# Designing a minibinder for the flagellar export chaperone FliS

The target is the flagellar export chaperone FliS from an unclassified Desulfotomaculum.

Target sequence: MVKEQITSYAQNKVTTAPPEKLVLMLYEEALNFIAQAKQALEAGNLAKTNYFLGCSQKILNELRASLNFEAGEIAFNLERIYEYLNFRLMQANVKKDAKVLTEVVELLTEIKGAWAKSACKLSS

Starting binder: MKKEEKKLSKEEQEEMKEIGKKLEEAVRKEREKGSDPSPAEAKEIIREFIKKFAPYIILALSGGASIILKEKKEEEKEEKKQ

Here is the predicted structure of the unmutated complex.
């Protein structure tokens, strides 16, 4: 308990133990990085574009690693979706195509909404 | 043949499998076209999956992230115990 005084300020990060909240935070971060990558791309800053897209892909890999395959086909489908989005982010980066980034943002936003909805039904 | 613990019915499992096959096929076609995909196809399939199974996607999340956070907390606690 002694270190709780120091970590109590950061307790939200540690006590965000519910995995659904962590997933939503990861989605927000990925969307934020993609938005920054899109802005960098439109400004012609390819180094920042590459950096932010790499950050977003790392987050998608974290999401994939968090899947529970004991849940069956639903986890398999989510993994395929994350792999697809990673592929699309790679395409956008190689082709410098902001339209693809917009499409990924749309899909991630919809999936994030589904996670939020699913979390609300956790107790039912 | 072992059955996995699951909350989805056999009908829902079969439907989910079909959606997965459709998505896999759409993604393969997009990869064959390089960067000239039909993103509407894979996008529509993903949307179908989300609309039909949104209440269930929480099942795909283990306590793994929670366990990782607990391990970090234990490491910090042990380190400060010096």
């Amino acid at each position: 308990m002694v270190k709780e005084q120091i970590t109590s300020y950061a307790q939200n990060k540690v006590t965000t133990a519910p995995p659904e909240k962590l997933v939503l935070m990861l989605y927000e971060e990925a969307l934020n990085f993609i938005a920054q990558a899109k802005q960098a791309l439109e400004a012609g800053n390819l180094a920042k574009t590459n950096y932010f897209l790499g950050c977003s892909q790392k987050i998608l890999n974290e999401l994939r690693a968090s899947l529970n395959f004991e849940a069956g086909e639903i986890a398999f489908n989510l993994e395929r979706i994350y792999e697809y989005l990673n592929f699309r982010l790679m395409q956008a980066n190689v082709k410098k195509d902001a339209k693809v980034l917009t499409e990924v943002v749309e899909l991630l936003t919809e999936i994030k909404g589904a996670w939020a909805k699913s979390a609300c039904k956790l107790s039912s | 043949m072992k059955k996995e613990e699951k909350k989805l019915s056999k009908e829902e499992q079969e439907e989910m499998k079909e959606i997965g096959k459709k998505l896999e096929e759409a993604v393969r076609k997009e990869r064959e076209k390089g960067s000239d995909p039909s993103p509407a196809e894979a996008k529509e399939i993903i949307r179908e999956f989300i609309k039909k199974f949104a209440p269930y996607i929480i099942l795909a999340l283990s306590g793994g992230a929670s366990i990782i956070l607990k391990e970090k907390k234990e490491e910090e606690k042990e380190e400060k115990k010096q």

All structures here are computer models, and every effect on binding is predicted from them rather than measured.

## Binder helix 1 along FliS E73 and R80

The first mutant of the binder, E5A/K17R/A54T, leaves computed binding about level. R17 adds a salt bridge to FliS E73, T54 reaches FliS K117 while still resting on A114, and position 5 stays off the target. The added contacts bring no net benefit, and the starting design remains the running best.

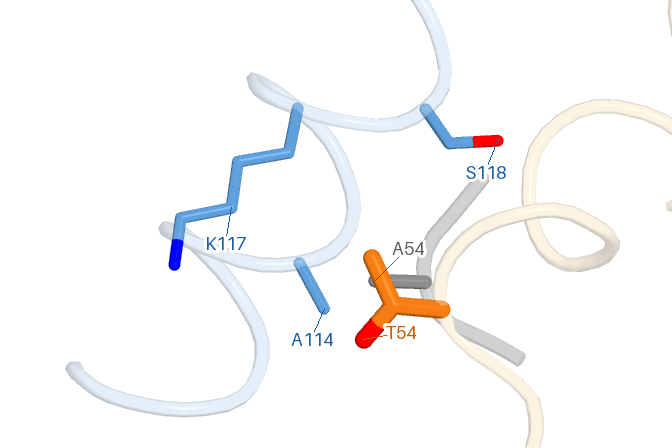
A54T beside FliS A114, K117 and S118, with the old side chain gray, the new one orange and target residues blue. Dashes in these pictures mark polar contacts in a single prediction; some don't hold up in repeat predictions, and the text doesn't count them.

K17Y/E24A/F53K is expected to be a far weaker binder. It has no reliable docked model, so its contacts are unknown. Alanine cannot keep the salt bridge from E24 to FliS R80, and lysine puts a charge near FliS I74, but either explanation is conjecture.

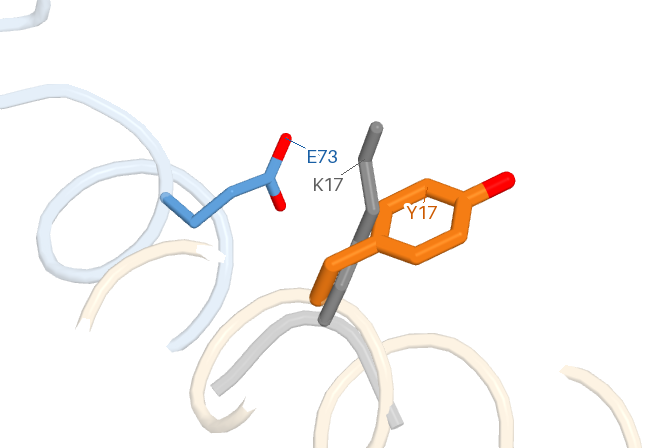
K17Y with FliS E73.

With E24T/K43V/S62Q, computed binding hardly moves, and the running best stands. T24 hydrogen-bonds to FliS R80 in place of the salt bridge. V43 gives up the salt bridge to FliS E106 but lies against Y84 and L107, while Q62 slips off FliS N68. Neither salt bridge seems indispensable when another contact replaces it.

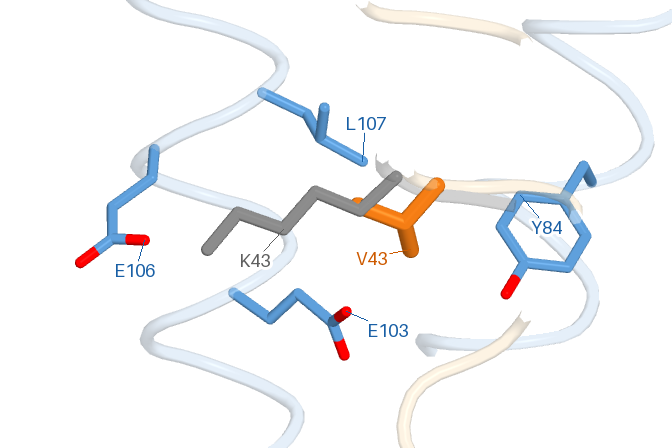
K43V among FliS Y84, E103, E106 and L107.

Computed binding goes down for E24A/L59D/L69F. A24 only grazes FliS R80, D59 is as peripheral as the leucine was, and F69 finds no lasting partner. Losing the hold on R80, which threonine had kept, is a plausible cause.

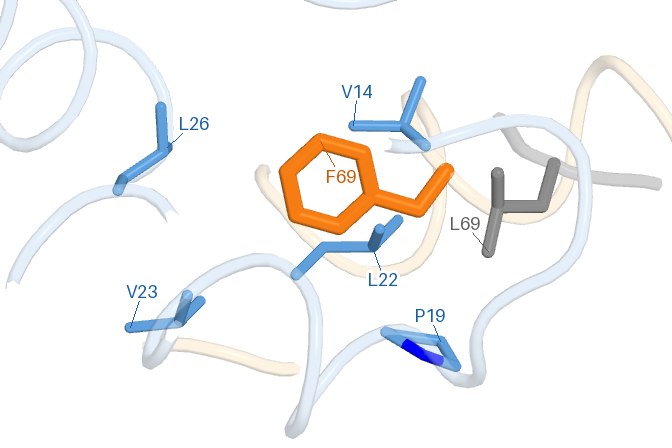
L69F near FliS V14, P19, L22, V23 and L26, with the old binder overlaid on the new pose.

L23W/E30D/G34A sends computed binding sharply down, with no trustworthy pose to inspect. In the running best, L23 lies against FliS R80, E30 hydrogen-bonds to FliS Y84, and the G34 backbone bonds to FliS Q91. Tryptophan may be too bulky, aspartate too short, or alanine awkward in the loop.

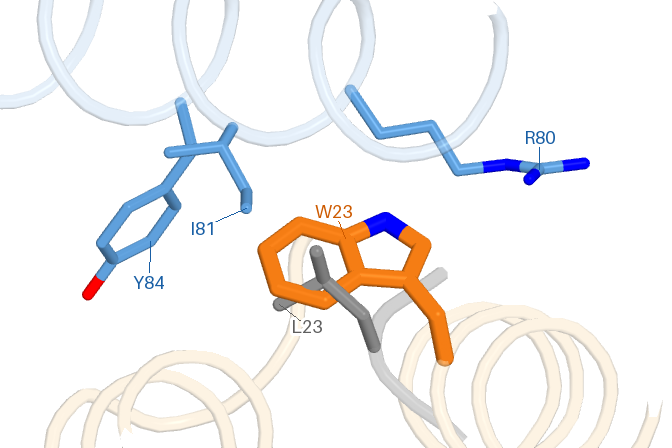
L23W near FliS R80, I81 and Y84.

## Around FliS N68, I74 and N77

M16A/S62K/K73L is expected to be a stronger binder. Where serine touched only FliS N68, K62 runs along S66, L67 and N68 and hydrogen-bonds to the target backbone at A65 and S66. A16 keeps its backbone bond to FliS N77 but lets go of E73 and I74, and the binder's L8 and F53 now settle on I74, perhaps using room the methionine vacated. L73 makes no stable contact. The credit cannot be divided, and all three substitutions enter the running best.

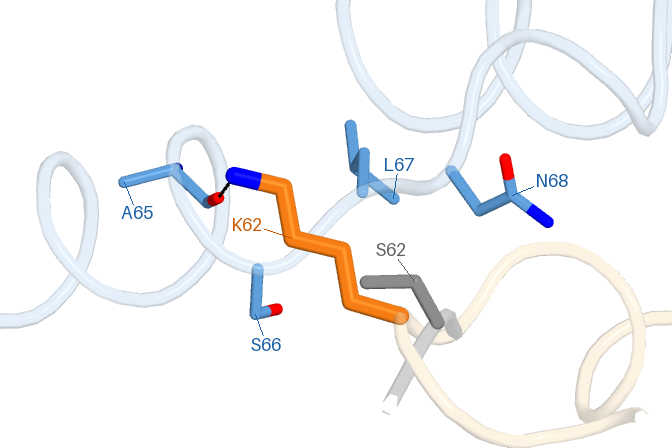
S62K alongside FliS A65, S66, L67 and N68.

A16S/K17D/P39R brings computed binding down. S16 gains a hydrogen bond to FliS N77, but D17 puts an acid beside FliS E73. R39 pairs with FliS E103 while approaching the positive R88. Like-charge repulsion may outweigh the new bonds.

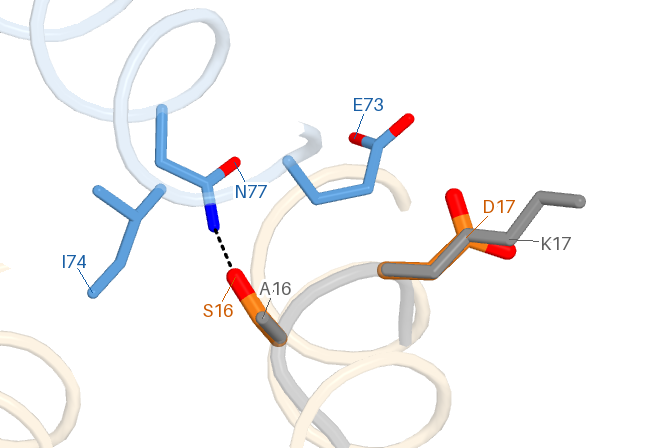
A16S and K17D beside FliS E73, I74 and N77.

R31L/A54G/E71D is also expected to be a weaker binder. L31 still meets FliS F87, and position 71 stays away from the target. G54, however, nearly loses FliS A114 and no longer bonds to S118. Glycine removes packing surface and tends to loosen a helix, which could explain why threonine was tolerated here and this mutant is not.

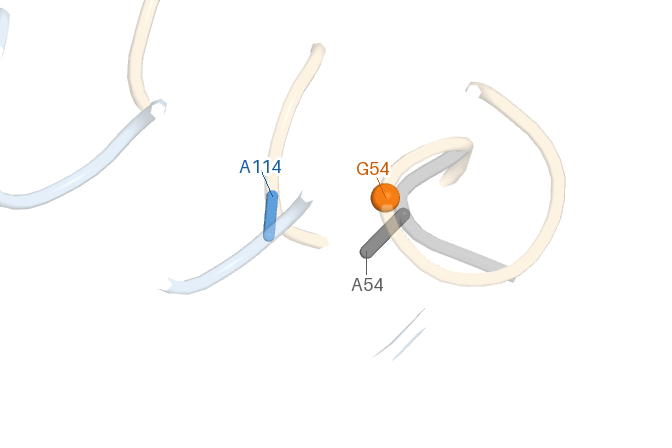
A54G opposite FliS A114.

For E24K/V27A/R31Q, computed binding falls. Reversing the charge at position 24 breaks the salt bridge to FliS R80, and A27 scarcely reaches FliS Y84, although Q31 stays on F87. Helix 1 probably suffers from loosening at both R80 and Y84.

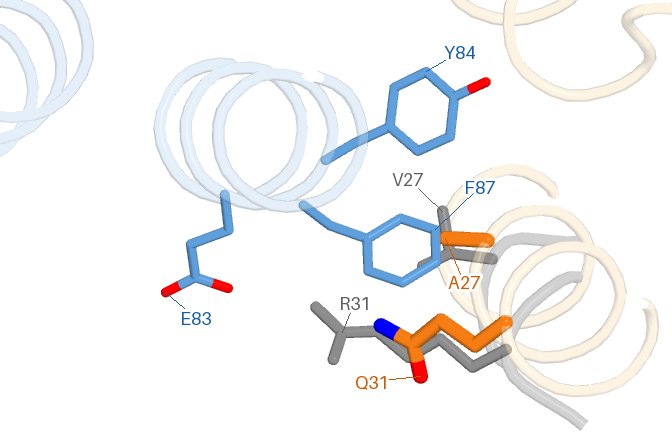
R31Q and V27A near FliS E83, Y84 and F87.

## The hydrophobic face of binder helix 2

E30M/R31Y/I46N is expected to be a much weaker binder. I46 sat among FliS I81, Y84 and L107; asparagine loses Y84 and leaves a polar amide in greasy surroundings, a likely penalty. M30 also trades the hydrogen bond to FliS Y84 and a salt bridge to R88 for contact with F87, against which Y31 still lies.

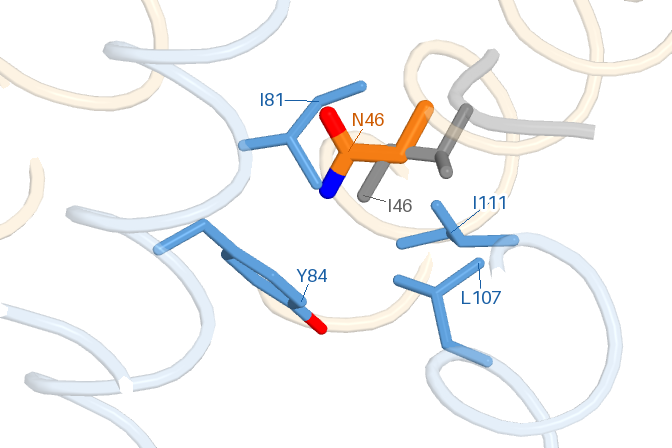
I46N among FliS I81, Y84, L107 and I111.

Computed binding drops with I46T/I50V/L61F. T46 likewise loses FliS Y84, and the shorter V50 pulls back from FliS I111. F61 keeps FliS V23 and W115 but shifts from P19 and E20 toward S66, L67, L78 and Y82. Its wider reach apparently cannot make up for thinner packing along the helix.

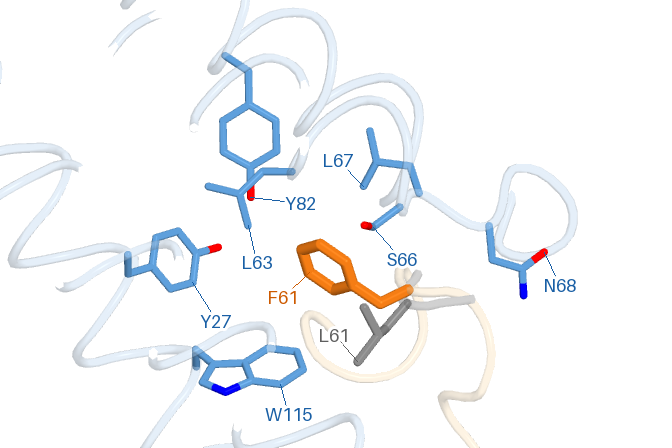
L61F among FliS Y27, L63, S66, L67, N68, Y82 and W115.

G34F/I57F/L61M is expected to be a weaker binder too. F34 spreads across FliS F87, M90, Q91, V94 and K95, and M61 keeps the leucine's partners. F57 exchanges FliS I74 for L78, and the binder's A60 also loses I74. The contacts give no clear cause, though the ring at 57 may disturb the fit, or the loop may need its glycine.

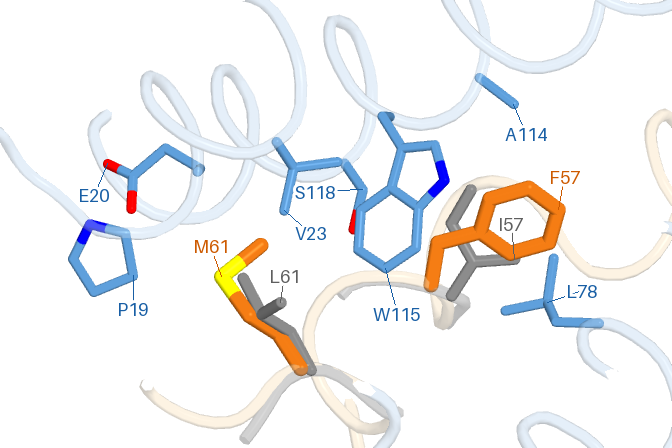
L61M and I57F near FliS P19, E20, V23, L78, A114, W115 and S118.

## The patch around FliS Y84 and R88

With E30F/D36E/P39A, computed binding goes up. F30 gives up the glutamate's polar bonds and covers FliS Y84, F87, R88 and Q91, a surface whose rings and long side chains suit an aromatic partner. E36 takes over the salt bridge to R88, despite lying near FliS E103. A39 now rests on Y84 and bonds to it through the backbone. The binder's V27 and R31 also engage FliS E83, the arginine through a salt bridge. These substitutions may work as a set, and all are carried into the running best.

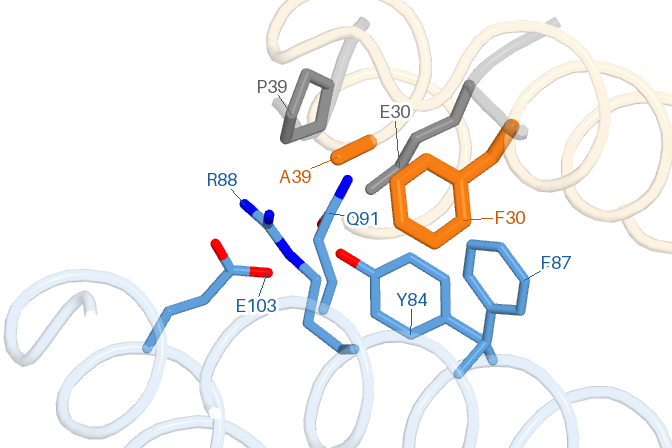
E30F and P39A beside FliS Y84, F87, R88, Q91 and E103.

F30L/L59E/K62N takes computed binding down. L30 holds FliS Y84 and F87 but not R88 or Q91, and the contacts with FliS E83 disappear. Positions 59 and 62 only brush the target before and after, so the lost ring is the likeliest cause. Notably, K62 has already lost its earlier hold on the target backbone in the running best.

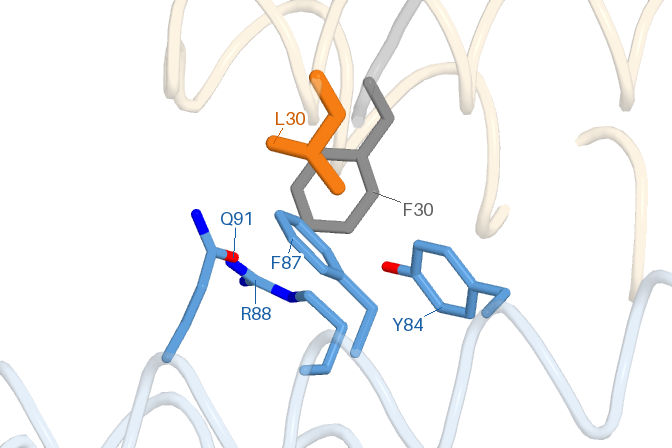
F30L with FliS Y84, F87, R88 and Q91.

A42L/A60M/I68Y is expected to be a weaker binder. L42 stays on FliS Y84, M60 adds FliS L78 to I74 and A75, and Y68 reaches FliS E62. Meanwhile, helix 1 loses packing against FliS R80 and E83, suggesting that the larger side chains nudge the binder out of place.

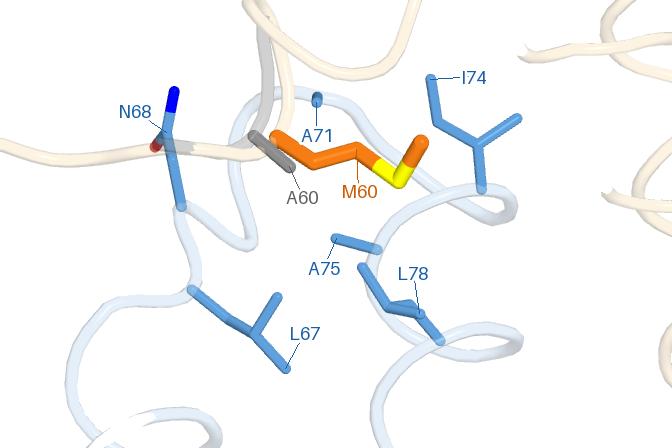
A60M among FliS L67, N68, A71, I74, A75 and L78.

## From FliS R88 across to W115

Computed binding goes down steeply for E36M/I58W/S66I. M36 cannot form the salt bridge to FliS R88. W58 gains FliS P19 and L122 but leaves W115, and I66 meets FliS P19 and L22. The binder's backbone bonds to FliS Y84 and Q91 vanish as well, so both ends of the interface seem disturbed.

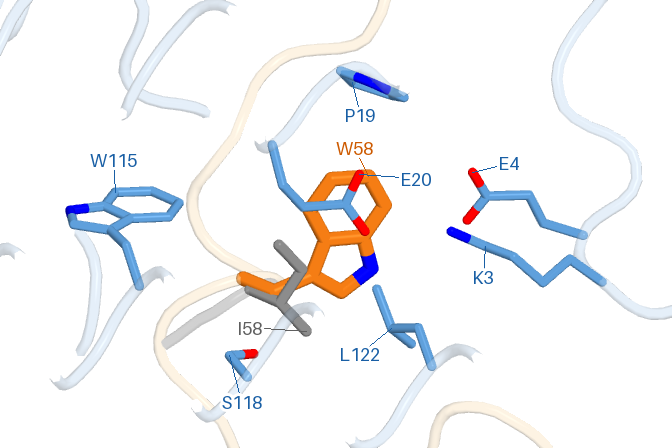
I58W near FliS K3, E4, P19, E20, W115, S118 and L122.

F30Y/F53W/L73T is expected to be a far weaker binder. Y30 keeps the phenylalanine's partners and adds hydrogen bonds to FliS R88 and Q91, and W53 remains on FliS I74. T73 loses the contact that leucine now makes with FliS A10, and helix 1 comes off FliS E83. These changes do not readily account for so large a drop, though crowding by tryptophan is possible.

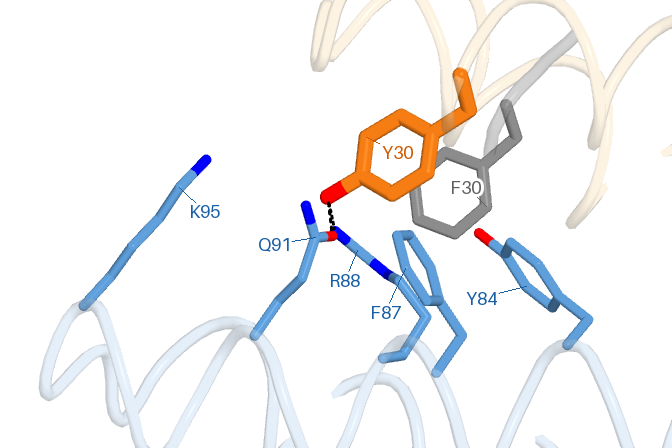
F30Y beside FliS Y84, F87, R88, Q91 and K95.

R47Q/A54D/L61A lowers computed binding. Q47 reduces the salt bridge with FliS E110 to a hydrogen bond and leaves L107, while D54 gains a salt bridge to FliS K117. A61 retains only FliS W115, abandoning P19, E20 and V23, and that underfilled pocket probably contributes. The E83 contacts are lost here too.

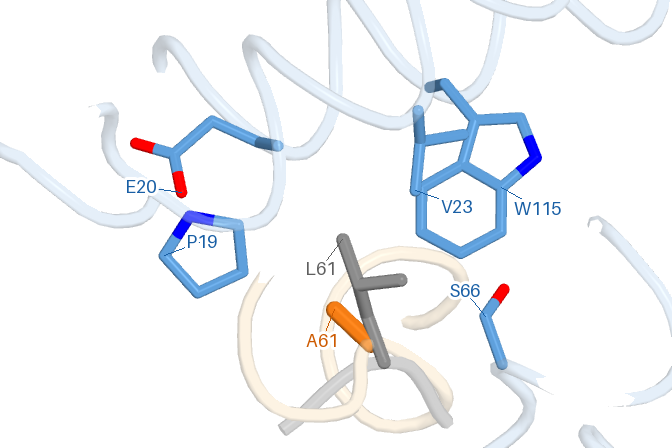
L61A among FliS P19, E20, V23, S66 and W115.

## What FliS wants from a binder

The best design carries M16A/E30F/D36E/P39A/S62K/K73L and is expected to be a far stronger binder than the starting design.

Final binder: MKKEEKKLSKEEQEEAKEIGKKLEEAVRKFREKGSEPSAAEAKEIIREFIKKFAPYIILALKGGASIILKEKLEEEKEEKKQ

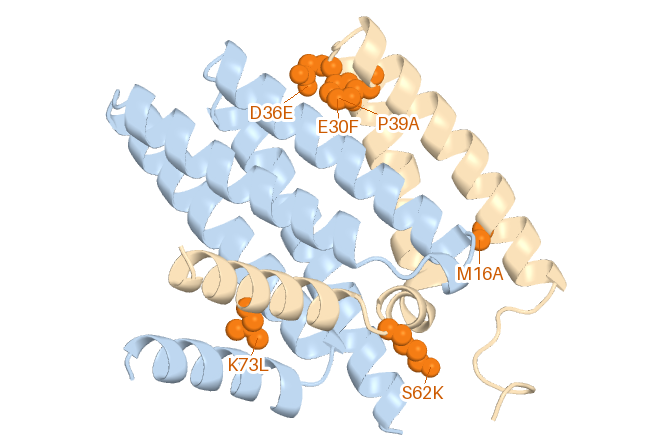
The whole final complex, with FliS pale blue, the binder pale orange and side chains that differ from the start as orange spheres.

The predictions favor a well-fitted hydrophobic face on binder helix 2: I46 against FliS I81, Y84 and L107, I50 against I111, and I57, I58 and L61 around W115. Binder F49 and F53 cover FliS I74, although position 49 was never varied. Alanine suits the binder's positions 16, 39, 42, 54 and 60.

At the Y84 patch, they favor phenylalanine at binder position 30, together with E36 facing FliS R88 and with V27 and R31 against FliS E83. Position 24 appears to want an acid or a hydrogen-bonding partner for FliS R80. K62 and L73 arrived with an improvement, but their separate worth is uncertain.

The models argue against polar or shorter side chains in the hydrophobic face, extra bulk where it already fits, glycine at binder position 54, and like charges beside FliS E73, R80 or R88. Because substitutions always came in groups, these preferences are inferences. Added contacts alone are a poor guide, since several mutants gain them while computed binding goes down.